Engineer: The target is an AlpA family phage regulatory protein: MTNEDVFRTRYVTAGEVQKRVRVSRAAISNAVKLGKFPKPLDLDEVISIWNREDVEQAIRDWAKAVETRRK

The starting minibinder is: SNVDDDDNVFETKAGRENYRRNLEIDEEYYPVLANAFIEAIRVARSRGADSEKSITAELVELAKEAIRKKRAAQ

Backbone model:
């Protein structure tokens, strides 16, 4: 198991959120600002990550809402 | 709709191109974050503190430093 594999078991990147929800990076930032999506760990302006357990349901809910709206 | 600005991110060439660029940035930093996480586990365990909160707190500090060093070398 690579270090990246281990990391991904515990943390979620903004790229994963974008891919699963199918929204822009800006949409994620806006959702966080509006309190609609959990705040990421306070690392750096360029890189956002979340604890997987804290964000997984929000991702699933948002992805479903986006999918439904686009149909 | 609250997502109208972003509903079309993958339906336009510009949106898909921006997504790809964002992923390239992420992938540039993934090894640094992954290494910081492994080191955070080691540091937290050496202090007898291997809870998820302790490891994540250490990850935040180690990742900030590693990202800063990476940027300074560029």
């Amino acid at each position: 198991m690579t270090n990246e594999d281990v990391f991904r078991t515990r943390y979620v990147t903004a790229g994963e959120v974008q891919k699963r929800v199918r929204v822009s990076r800006a949409a994620i930032s806006n959702a966080v600002k509006l309190g609609k999506f959990p705040k990421p760990l306070d690392l750096d302006e360029v890189i956002s990550i979340w604890n997987r357990e804290d964000v997984e349901q929000a991702i699933r809910d948002w992805a479903k809402a986006v999918e439904t709206r686009r149909k | 709709s609250n997502v109208d600005d972003d509903d079309n991110v993958f339906e336009t060439k510009a949106g898909r191109e921006n997504y790809r660029r964002n992923l390239e940035i992420d992938e540039e930093y993934y090894p640094v974050l992954a290494n910081a996480f492994i080191e955070a586990i080691r540091v937290a365990r050496s202090r007898g503190a291997d809870s998820e909160k302790s490891i994540t707190a250490e990850l935040v500090e180690l990742a900030k430093e590693a990202i800063r060093k990476k940027r300074a070398a560029q």

Analyst: All structures and outcomes here are computed predictions, and none is confirmed by experiment.

Engineer: What does Asn35His do in the binder's first helix?

Analyst: It is predicted to be harmless, with no real gain either. Neither side chain keeps a stable contact with the target, so the starting design remains the running best.

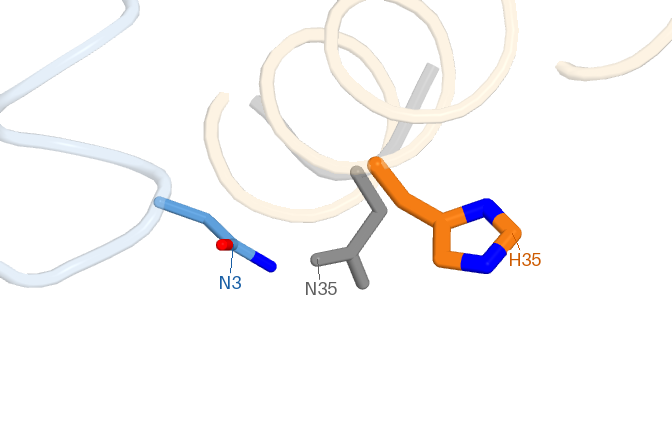
Asn35His near target Asn3, with the old side chain gray, the new one orange and target residues blue. Each close-up shows one of several predicted models, with close polar atoms joined by dashes; the text goes by what most predictions agree on, which may be fewer bonds.

Engineer: And Leu59Arg, in the second helix?

Analyst: That comes out behind in the prediction. Leucine rests against target Tyr11, whereas arginine finds no lasting partner, and the binder shifts. A long, charged side chain probably suits that aromatic surface poorly.

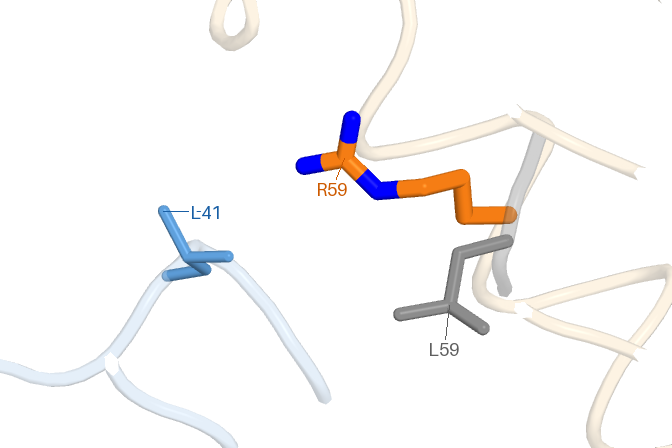
Leu59Arg near target Leu41, with the old binder overlaid on the new pose.

Engineer: How about Ile38Tyr/Glu52Leu?

Analyst: The pair is computed to be unfavorable. In the first helix, Tyr38 keeps isoleucine's contact with target Asn3 but loses Val6. In the second, Leu52 gives up glutamate's salt bridge to target Arg10, while also removing a like charge near target Glu53. Either edit could be responsible.

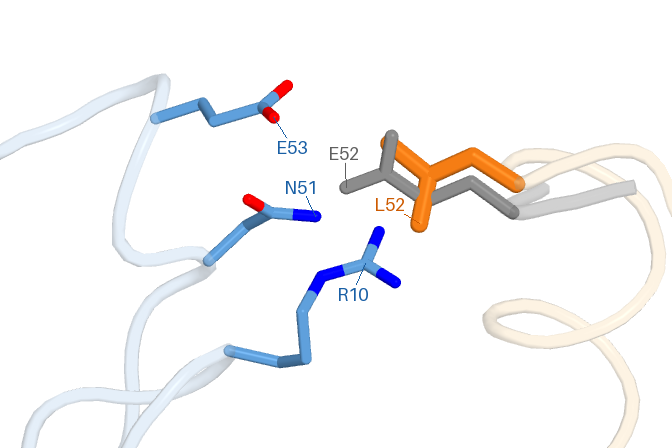
Glu52Leu with target Arg10, Asn51 and Glu53.

Engineer: What happens with Leu33His/Thr56Ile?

Analyst: It is expected to reduce affinity. His33, in the first helix, still meets target Ile47 but loses Phe7. Ile56, in the second, lies against target Tyr11 and Leu41, but has no hydroxyl to make threonine's hydrogen bonds to Tyr11 and Asn51. The pose moves too, and both losses may matter.

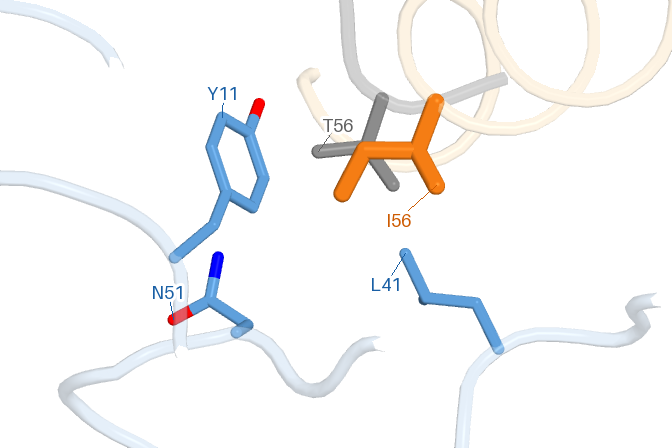
Thr56Ile with target Tyr11, Leu41 and Asn51.

Engineer: And Arg20Gln, in the first helix?

Analyst: This candidate comes out ahead in the prediction and becomes the running best. Neither residue touches the target consistently, so any effect is presumably indirect. Neighboring binder Tyr19 leaves target Lys19, reaches Val23 and forms hydrogen bonds with Gln18.

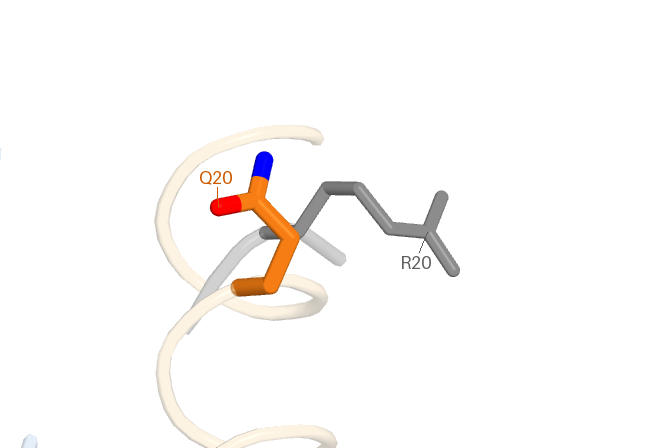
Arg20Gln, with no target residue near enough to draw.

Engineer: With Gln20 in place, what about Asp6Gln?

Analyst: The prediction is essentially unchanged, and the running best stands. Asp6, in the binder's opening loop, forms a salt bridge with target Arg69 that glutamine loses. That ion pair apparently contributes little.

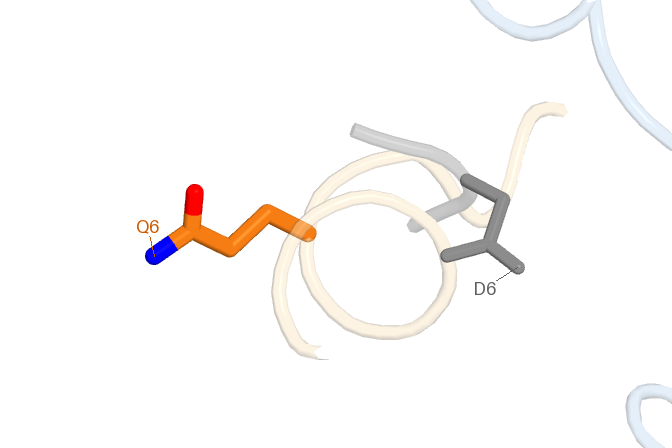
Asp6Gln, with the old binder overlaid on the new pose and no target residue near enough to draw.

Engineer: How does Ala34His fare?

Analyst: It is inferior by the score. This first-helix alanine sits against target Asn3 and Glu4. Histidine adds a hydrogen bond to the Glu4 backbone but loses Asn3, and binder Tyr19 loses its bonds to target Gln18. The larger ring may disturb how the helix lies.

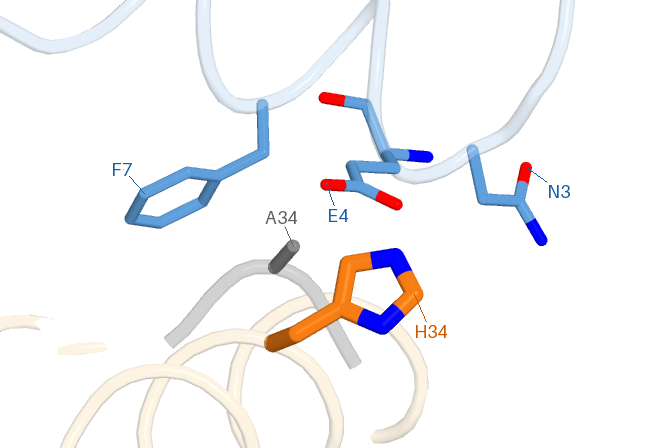
Ala34His with target Asn3, Glu4 and Phe7.

Engineer: What about Tyr30Met/Glu52Pro?

Analyst: Together they are predicted to be helpful, and both join Gln20 in the running best. In the first helix, Met30 keeps tyrosine's contacts with target Glu4 and Phe7, but drops those with Arg8 and Thr13, along with the hydrogen bonds. Pro52 only grazes target Arg10, so that salt bridge is evidently dispensable here.

Lost contacts don't explain a gain. Flexible methionine may fit Phe7 better, or proline may favor the start of the second helix, but neither edit can be credited alone.

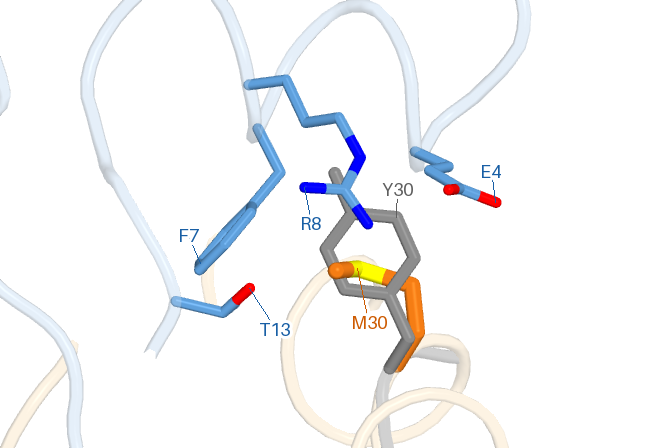
Tyr30Met with target Glu4, Phe7, Arg8 and Thr13.

Engineer: What does Phe37Arg/Lys64Glu do to that design?

Analyst: The prediction puts it behind. Phe37, in the first helix, nestles among target Val6, Phe7, Arg10 and Tyr11. Arginine retains only Phe7 and Tyr11 and brings a positive charge close to Arg10. In the second helix, Glu64 keeps lysine's contact with target Leu43 and adds a hydrogen bond to the Asp44 backbone. Poorer packing and repulsion at 37 are plausible causes, though not isolated.

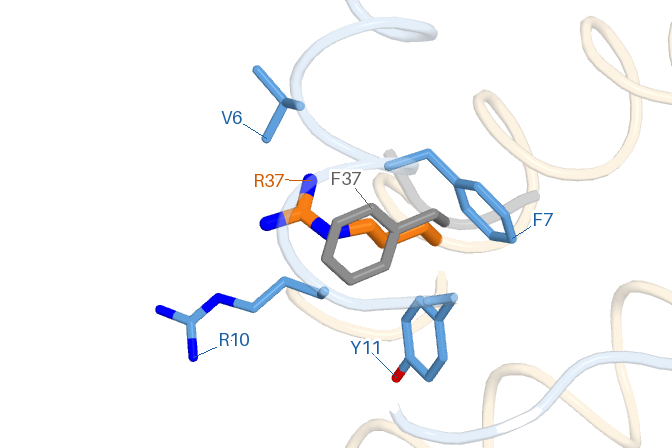
Phe37Arg with target Val6, Phe7, Arg10 and Tyr11.

Engineer: And Met30Ala/Ala34Pro?

Analyst: That is computed to be strongly unfavorable. Ala30 no longer reaches target Glu4 or Phe7. Pro34 touches both, as well as Asn3, but proline lacks the backbone NH needed in the middle of a helix. Lost packing, a distorted helix or both could be the reason.

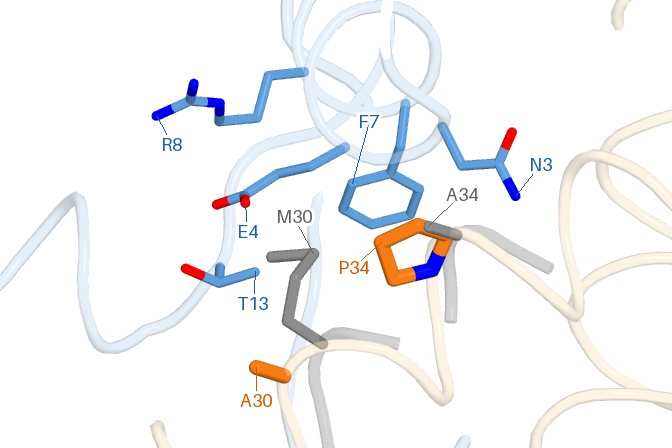
Met30Ala/Ala34Pro with target Asn3, Glu4, Phe7, Arg8 and Thr13.

Engineer: How about Ala63Leu, in the second helix?

Analyst: It is expected to reduce affinity sharply. Leucine makes fuller contact with target Leu43, which alanine only brushes, but binder Thr56 loses its contacts with target Tyr11 and Leu41, including the Tyr11 hydrogen bond. The extra bulk probably props the helix away from that surface.

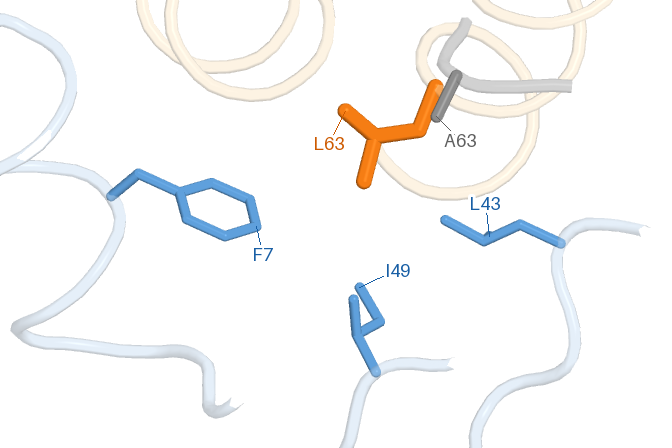
Ala63Leu with target Phe7, Leu43 and Ile49.

Engineer: What comes of Asp6Leu/Val9Pro?

Analyst: These loop edits are computed to be neutral and are not carried forward. Pro9 lies against target Val23 and Ser24 just as valine does, and Leu6 gives up only a marginal contact with target Arg69.

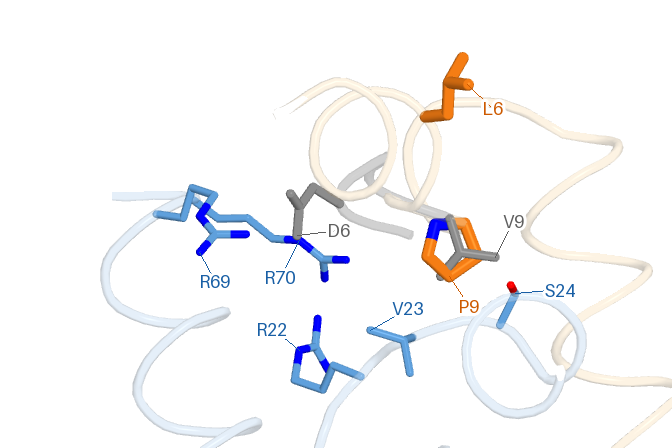
Asp6Leu/Val9Pro with target Arg22, Val23, Ser24, Arg69 and Arg70.

Engineer: And Phe37Leu/Ile38His?

Analyst: The pair is predicted to be harmful. Leu37 keeps target Val6, Phe7 and Tyr11 but loses Arg10, while His38 meets target Asn3 as isoleucine does. The aromatic ring may cover this patch better, though histidine could share the blame.

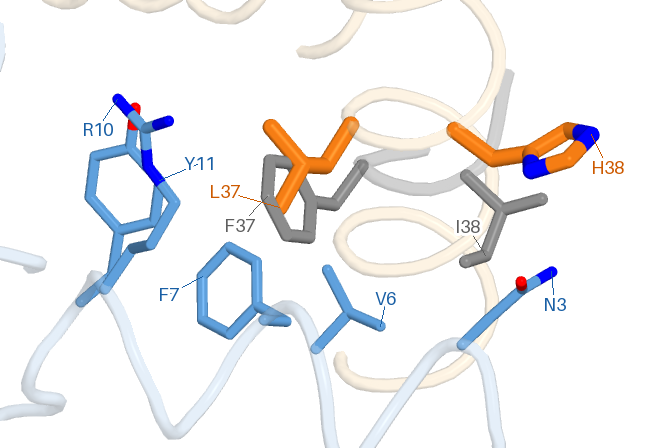
Phe37Leu/Ile38His with target Asn3, Val6, Phe7, Arg10 and Tyr11.

Engineer: What is the effect of Leu33Gln/Ile55Val?

Analyst: It comes out far behind in the prediction. Gln33 stays against target Phe7 and trades Ile47 for Ile49, putting a polar amide among hydrophobic side chains. Val55, in the second helix, gains contact with target Tyr11 and Leu41. Burying the amide is a likely cost, but the valine's part is unknown.

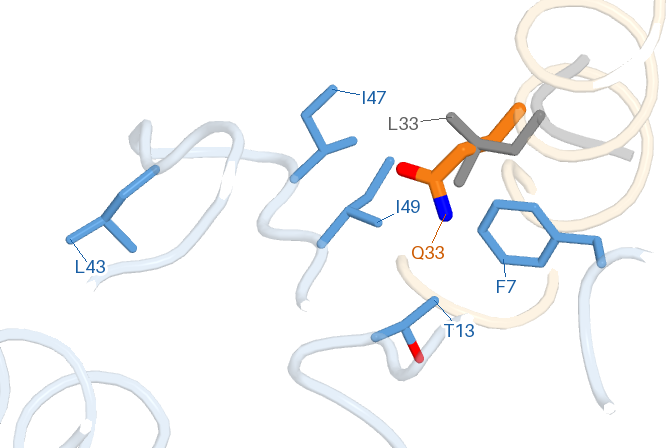
Leu33Gln with target Phe7, Thr13, Leu43, Ile47 and Ile49.

Engineer: What about Leu59Val?

Analyst: It is far inferior by the score. Valine still touches target Tyr11, and although binder Ile67 loses target Leu43, the contacts hardly explain so large a drop. Valine is shorter and less suited to helices. Since arginine also falls behind here, leucine's shape and nonpolar character both seem to matter.

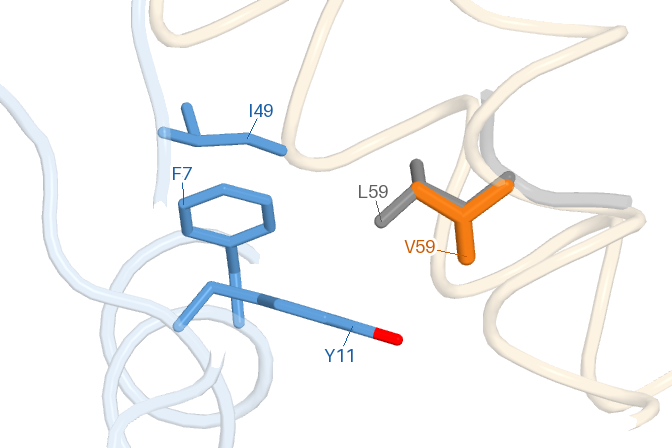
Leu59Val with target Phe7, Tyr11 and Ile49.

Engineer: And Phe37Leu/Ile38Val?

Analyst: This is computed to be unfavorable. Leu37 again loses target Arg10, while Val38 preserves the contact with target Asn3. A similar result with different neighbors points toward the loss of phenylalanine, although Phe37Leu never appears alone.

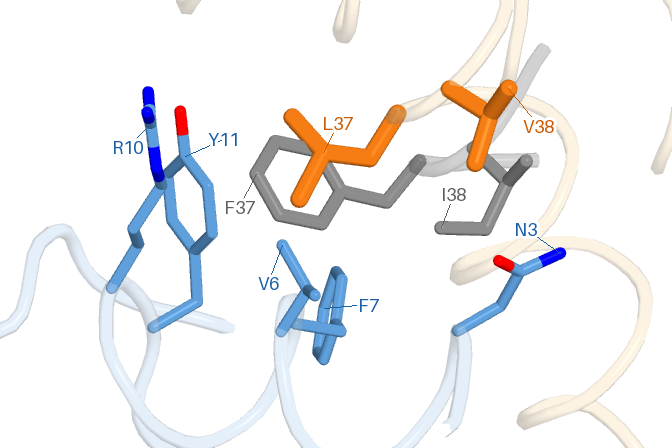
Phe37Leu/Ile38Val with target Asn3, Val6, Phe7, Arg10 and Tyr11.

Engineer: Which design is best overall?

Analyst: The one carrying Arg20Gln/Tyr30Met/Glu52Pro, which comes out far ahead of the start in the prediction and has a confidently modelled interface: SNVDDDDNVFETKAGRENYQRNLEIDEEYMPVLANAFIEAIRVARSRGADSPKSITAELVELAKEAIRKKRAAQ

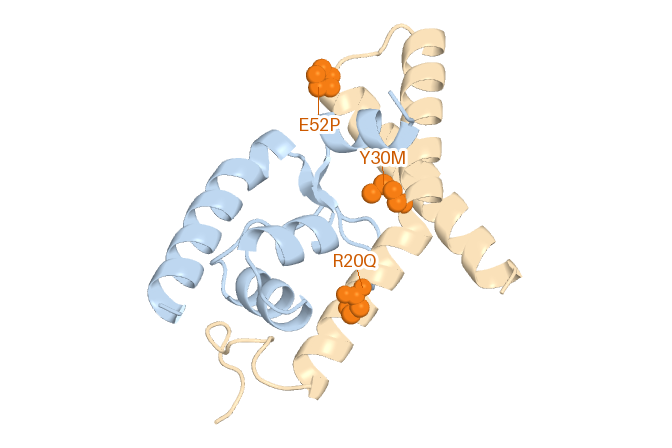
The final complex, with the target pale blue, the binder pale orange and the changed side chains as orange spheres.

Engineer: So what does this target want from a binder?

Analyst: The predictions favor well-fitted hydrophobic side chains over target Phe7, Tyr11 and Ile47. On the binder, that means leucine at 59 and, judging from paired edits, leucine at 33, phenylalanine at 37 and methionine at 30. They also favor small alanines at 34 and 63, and probably Thr56, whose hydroxyl bonds to target Tyr11 and Asn51.

Further out, the best design has Gln20, with Tyr19 hydrogen-bonded to target Gln18, and Pro52. Binder positions 6, 9 and 35 tolerate the substitutions tried, and the salt bridges to target Arg10 and Arg69 appear expendable.

The predictions argue against polar or charged side chains at 33, 37 and 59, shorter ones at 30 and 59, added bulk at 34 and 63, and proline in the middle of the first helix. A new contact is no sure gain, especially when others are lost to make it.